# Fitting a minibinder to a strand and helix of an SIS domain

A β-strand lying beside a helix poses a mixed chemical problem. The strand offers backbone groups that need precisely aligned hydrogen-bond partners, while the side chains around it range from greasy methionines to polar threonines and charged lysines and glutamates. That is the site considered here, on an SIS domain-containing protein from Eubacteriales.

Target sequence: MKKTDNYLYNYRESGDNRKDILHEREDDDMQRIIIERLSVLEKDVLNSIKNDVQDERADMTISAVARRNFVSQALLVKLAKKMGFSGYRDLLFYLRQAQTEKEAKKNPQGSVAGSSRSLIRNYSSVLHEQFNDFFQESRGTVISVFGIENSELVAEFIVRRIMERENGFMAYKGCMMKKKDHKDKKGLMIVVSETGETETSVEMIKTAGRSGCHTIVFTANERSRAAAEADLPVIIEEKSWEFSDSNMFVPYAITAFILLFETRGETIKNEEV

Starting minibinder: GVEEIKYKLADDNVIVYIYPEDDDYVYLVVVNLKNPKWKEKFVESILEFLKDDPESIDEVIEFLEKLKKELS

Predicted complex (target, then binder):
Amino acid sequence: MKKTDNYLYNYRESGDNRKDILHEREDDDMQRIIIERLSVLEKDVLNSIKNDVQDERADMTISAVARRNFVSQALLVKLAKKMGFSGYRDLLFYLRQAQTEKEAKKNPQGSVAGSSRSLIRNYSSVLHEQFNDFFQESRGTVISVFGIENSELVAEFIVRRIMERENGFMAYKGCMMKKKDHKDKKGLMIVVSETGETETSVEMIKTAGRSGCHTIVFTANERSRAAAEADLPVIIEEKSWEFSDSNMFVPYAITAFILLFETRGETIKNEEV
Amino acid sequence: GVEEIKYKLADDNVIVYIYPEDDDYVYLVVVNLKNPKWKEKFVESILEFLKDDPESIDEVIEFLEKLKKELS
Repeated sequence: MKKTDNYLYNYRESGDNRKDILHEREDDDMQRIIIERLSVLEKDVLNSIKNDVQDERADMTISAVARRNFVSQALLVKLAKKMGFSGYRDLLFYLRQAQTEKEAKKNPQGSVAGSSRSLIRNYSSVLHEQFNDFFQESRGTVISVFGIENSELVAEFIVRRIMERENGFMAYKGCMMKKKDHKDKKGLMIVVSETGETETSVEMIKTAGRSGCHTIVFTANERSRAAAEADLPVIIEEKSWEFSDSNMFVPYAITAFILLFETRGETIKNEEV
Repeated sequence: GVEEIKYKLADDNVIVYIYPEDDDYVYLVVVNLKNPKWKEKFVESILEFLKDDPESIDEVIEFLEKLKKELS
């Protein structure tokens, strides 16, 4: 009888723990300031490490890096601590992650757009932009998320992720909906339904639409009543990976939400031929 | 206070719509009648609403009595 229902139900009251994606640029500026306080030798060594990280064959043990750069291991530890890391391995992990992110930005087809097309059958930059626009228009209003059975797990995740990332939203698992306002669609209803034929899911979409909410449905069935009724259908790939019969709708829907919510749509016009 | 409380039946679910007076929200309660604990979950959801609007308790009770008759 360990009930944590109030955690998900009352999530709005604890929504102050978000991280702001827009502040990532300010973190880069702080790193730039810290780097400028390094000695000439420390900067040279850091640049050598950055270059070595690009070479997968390079021996990146602290002893090998110290030897290659004609410095002590103690200097590498001090360098890492001066930059705000707990030690050399922590700095190395950060530099590898930064390299991976840099390469992902250079190949958008192999990062956001490519990943989205493998999970979202109807993905386009227009769909992604519409998804982002619905959230922007819902700032300071209510976002309701609904799913039953296994789709309830997706709905619970969506509510938690929204509340973790942004304080300007009030997200609820199927318990709140914006009353119809005089003129504006201001609220958002997100419905998760694998078949898109669940009468309850279709009724929630219809009721939310009449109440002035934008409606998004995550479904595997592009021909469903739910997909036809929602303002924005997101059609989830359901086919298992090559070695499994497992139904992948739940994990794919969760991942698709992360991709759409935490990134912006982009136009791909200059694709290589 | 409560302006109106409605419900609909869809599949095995009861969808309850609570329209508070002078509020921008509609409070939704969805209860699956095949869940053996549906009454407990229903009460929990109603109590969460009443936490924020305790003066609506008489209207909620009247609605629950009506619903009980219609579900029996």

All structures and outcomes below are computed, and none has been confirmed by experiment.

The binder has 72 residues, and every target residue discussed is numbered above 100. In the starting model, the binder's third strand pairs with the target strand around C175 and M177. Its first two strands and their connecting loop lie against the target helix that carries E199, T200 and E203. Each variant is made from, and compared with, the best design so far, called the parent.

## 1. L28V

Does the L28V variant bind the target less well than the parent? No, it is predicted to bind better. L28, on the third strand, rests against G174, C175 and M177 and pairs its backbone with C175. Valine pairs with G174 instead and nestles against M176 and M204, while nearby Y25 and V26 gain contacts. The shorter, β-branched side chain suits a strand and may let the sheet settle differently against the target. L28V becomes the parent.

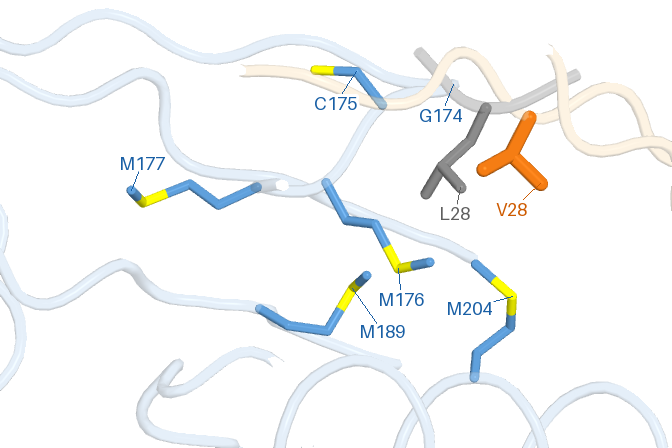
L28V, with the old side chain in gray, the new one in orange, and target residues including G174, C175, M176, M177 and M204 in blue. Dashes in these pictures mark polar contacts in a single prediction; the text counts only contacts that most of the models share.

## 2. S45V

Is S45V harmful or helpful? Harmful in this parent, according to the prediction. S45 sits on the binder's first helix and has no consistent contact with the target, and the valine variant cannot be placed reliably. The contacts do not explain the loss, and serine stays.

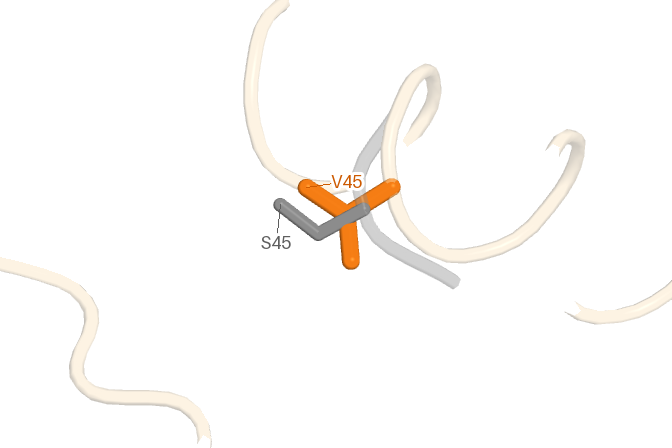
S45V laid onto the parent's pose, with no target residue close enough to draw.

## 3. D11N

Does D11N compromise recognition of the target? Yes, predicted recognition suffers. D11, in the loop between the first two strands, lies against E199 and hydrogen-bonds to its backbone. With asparagine, the binding arrangement becomes uncertain. A charged carboxylate may be a better partner than a neutral amide for backbone NH groups at the start of the target helix, and the parent keeps D11.

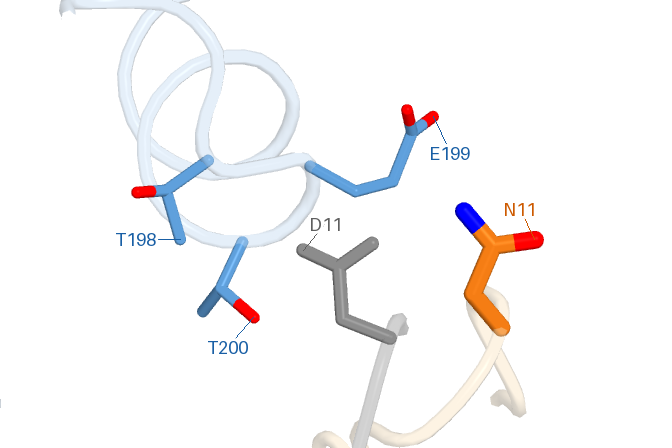
D11N beside target residues T198, E199 and T200.

## 4. N13I

Does the N13I variant bind less well than the parent? Yes, it is expected to. N13, on the second strand, forms a hydrogen bond with T200 that an isoleucine side chain cannot supply. The variant has no convincing modelled fit, perhaps because a polar partner suits this spot, and it is dropped.

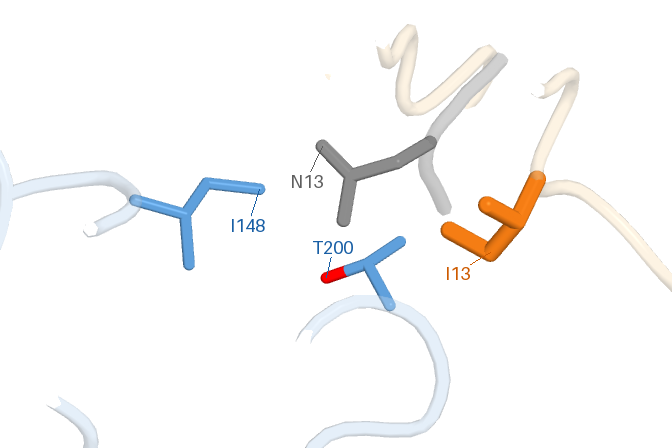
N13I with target residues I148 and T200.

## 5. E3K

Does E3K hurt or help? It hurts badly in the model. E3, on the first strand, makes a salt bridge with K178, and the lysine variant finds no dependable position on the target. Reversing the charge probably turns attraction into repulsion beside this lysine-rich stretch. Glutamate stays.

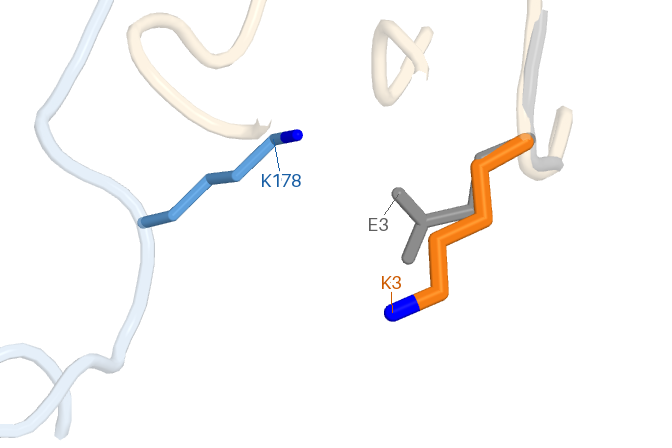
E3K laid onto the parent's pose, near target K178.

## 6. D11E

Is recognition compromised by D11E? Yes, the prediction is worse, and the binder's placement is unresolved. Glutamate keeps the charge of D11 but adds a methylene group, which may carry the carboxylate past the E199 backbone. Together with D11N, this suggests that both charge and reach matter here. The parent is unchanged.

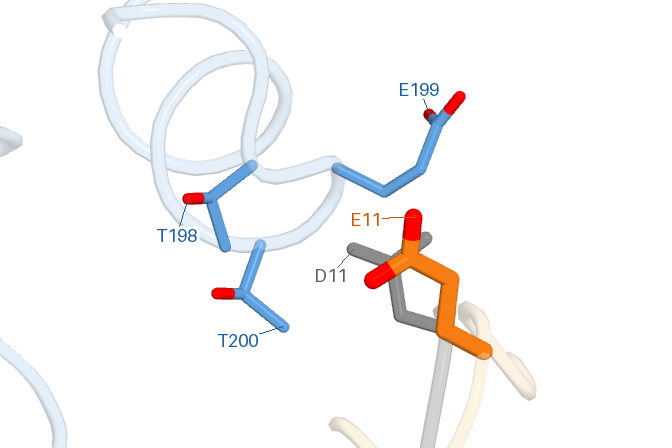
D11E beside target residues T198, E199 and T200.

## 7. D11E+D23E

Does D11E+D23E bind less well than the parent? Yes, modelled binding weakens. In the parent, D11 engages E199, while D23, in another loop, hydrogen-bonds through its backbone to K178. The variant gives no trustworthy complex and is set aside. D11E is already unfavorable alone, so this says little about D23E.

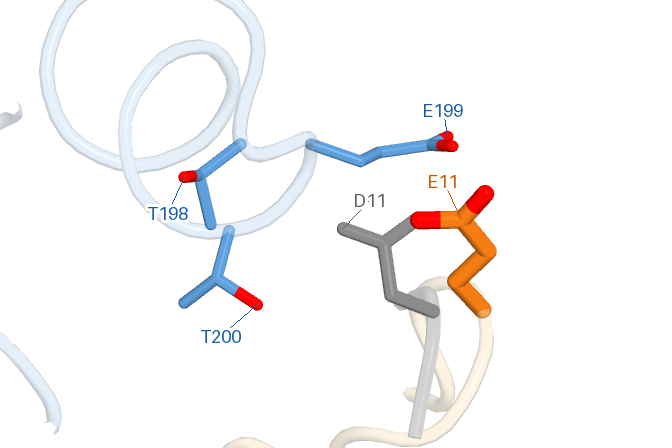
D11E from the double variant, with target residues T198, E199 and T200.

## 8. I15N

Is I15N harmful or helpful? Harmful, the calculation suggests. I15 projects from the second strand onto T200 and E203, and with asparagine no clear binding mode emerges. Even polar residues have nonpolar carbon surfaces, and isoleucine probably covers these better than a small amide does. I15 is retained.

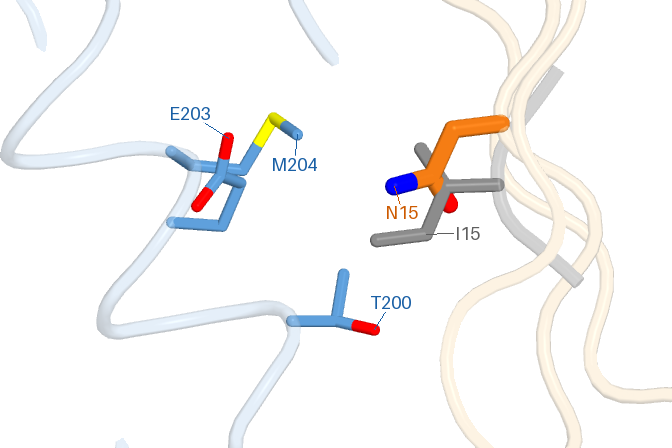
I15N facing target residues T200, E203 and M204.

## 9. D24E+V28P

Does D24E+V28P compromise recognition? Yes, and the predicted loss is large. The parent's loop residue D24 pairs its backbone with K178 and forms a salt bridge with K180, while V28 pairs with G174 and touches M176 and M204. The variant cannot be positioned with any certainty and is discarded. Proline is the natural suspect, since it lacks a backbone NH and disrupts strands, but neither substitution is tested alone.

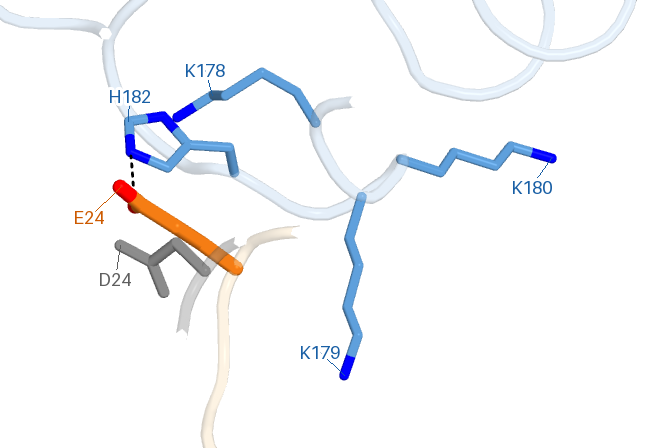
D24E from the double variant, with target residues K178, K179, K180 and H182.

## 10. A10N+D23W

Is A10N+D23W a weaker binder than the parent? Yes, it is predicted to be. A10, on the first strand, tucks against E199 and T200, and the backbone of D23 bonds to K178. Asparagine may crowd the target helix, or tryptophan may unsettle the loop. With two changes and no reliable structure for the complex, the cause remains open, and neither is kept.

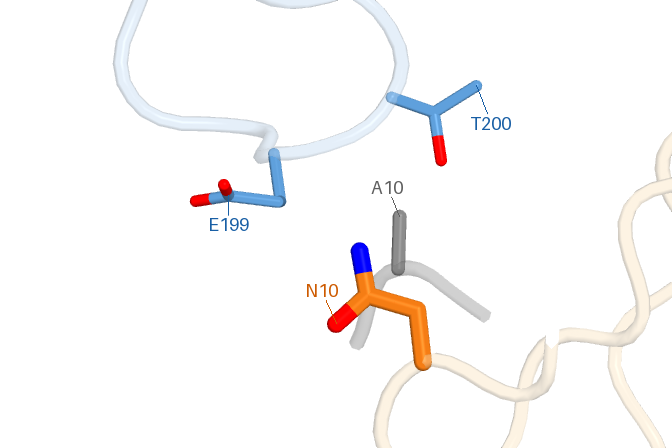
A10N from the double variant, with target residues E199 and T200.

## 11. E48P+F49M

Does E48P+F49M hurt or help? It helps, by the model's account. Neither E48 nor F49, both on the first helix, holds a steady contact with the target. In the variant, P48 and M49 both lie against Y172, and M49 also reaches M176. A proline ring and a flexible methionine plausibly suit this aromatic and sulfur-bearing patch, though the credit cannot be divided between them.

The binder also shifts on the target. E3 trades its salt bridge with K178 for one with K179, Y19 meets K179, and Y17 leaves M176 and hydrogen-bonds to T207, while N13 loses its bond to T200. Both substitutions join L28V in the new parent.

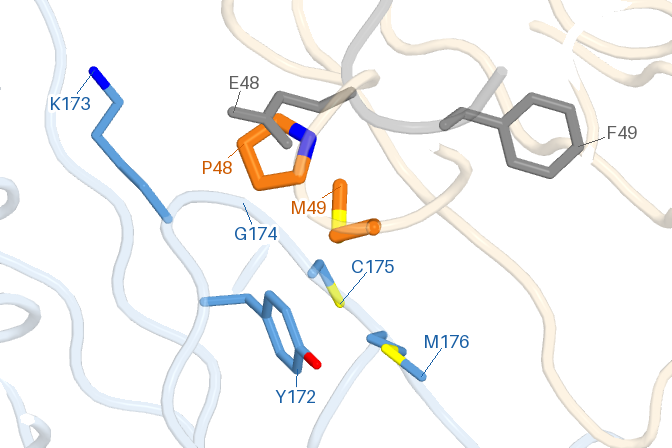
E48P+F49M, with the old binder laid onto the new pose beside target residues Y172 through M176.

## 12. I15N

Does I15N compromise recognition in the new parent? Yes, computed recognition declines again. Where isoleucine sits firmly on T200 and E203, asparagine only grazes them and M204. A10 gains a backbone hydrogen bond to T200, which apparently does not compensate. The same result in two backgrounds supports a need for nonpolar bulk, and I15 stays.

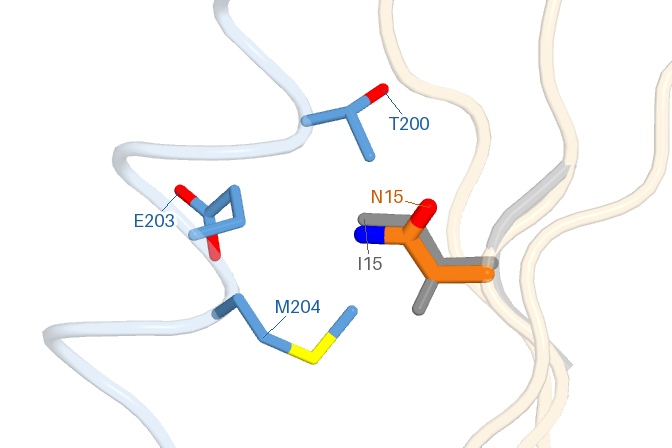
I15N in the new parent, with target residues T200, E203 and M204.

## 13. P48W

Does the P48W variant bind less well than the parent? Yes, its predicted binding is poorer. Tryptophan contacts Y172 just as proline does, so the contacts alone do not account for the difference. Proline's compact shape or its effect on the helix backbone may matter more than a larger ring surface. P48 is kept.

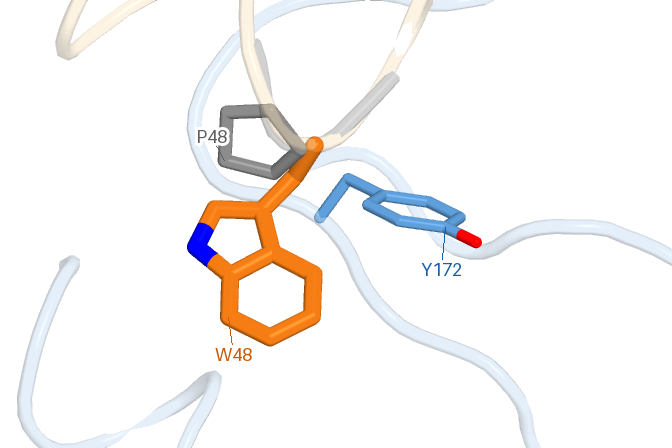
P48W beside target Y172.

## 14. D24Y+Y27F

Is D24Y+Y27F harmful or helpful? Harmful, as modelled. Y24 preserves the backbone pairing of D24 with K179 and adds contact with K178, while F27, on the third strand, rests on M176 as Y27 does. Elsewhere, V28 gains contact with M177 and Y19 loses K179. Removing a negative charge near the target's lysines could be costly, but so could removing the hydroxyl of Y27. The pair is not carried forward.

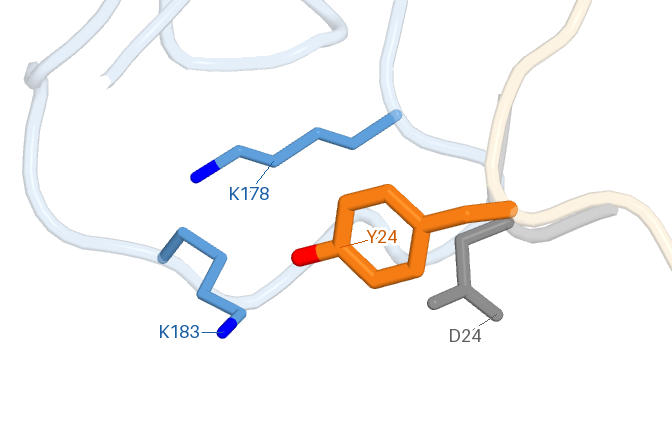
D24Y from the double variant, with target residues K178 and K183.

## 15. S45V

Does S45V compromise recognition in the current parent? No, predicted recognition improves greatly, and the substitution is kept. Serine and valine both merely brush K173, so direct contact does not explain the gain. The new contacts lie elsewhere: N13 and the backbone of A10 hydrogen-bond to T200, and V26 rests against M177. The same substitution is unfavorable before E48P+F49M, so valine may help seat the binder only once its helix has been altered.

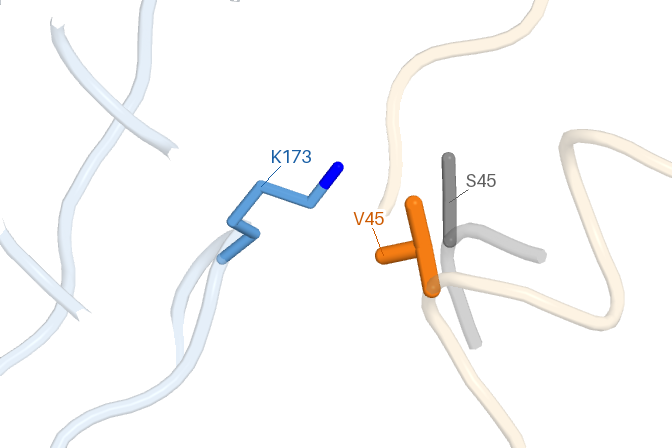
S45V near target K173.

## What this target wants

The best design overall is L28V+S45V+E48P+F49M, which is predicted to bind far better than the start and has a confidently modelled interface.

Final sequence: GVEEIKYKLADDNVIVYIYPEDDDYVYVVVVNLKNPKWKEKFVEVILPMLKDDPESIDEVIEFLEKLKKELS

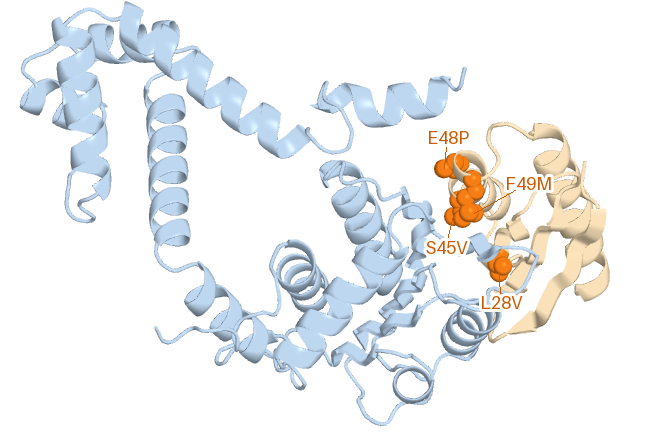
The whole final complex, with the target in pale blue, the binder in pale orange and side chains that differ from the start as orange spheres.

The predictions favor backbone pairing along the target strand and the loop after it, with binder V28, V26 and D24 meeting C175, M177 and K179. Compact valines at 26, 28 and 30 and tyrosines at 25 and 27 cover the surrounding nonpolar surface, including F146, M176, M177 and M204.

Against the target helix, they favor aspartate at binder position 11, a hydrogen-bonding side chain at 13 and a hydrophobic one at 15. A small A10, the K8 salt bridge to E203 and the Y17 hydrogen bond to T207 complete that face. An acidic residue at position 3 suits the target's lysines. On the binder's helix, P48 and M49 together cover Y172, and valine at 45 is favored in their company, though not without them.

The largest predicted losses come from a positive charge at position 3 and from the double variant that puts proline in the pairing strand. The predictions also argue against neutralizing or lengthening D11, making position 13 greasy or position 15 polar, and replacing P48 with bulky tryptophan.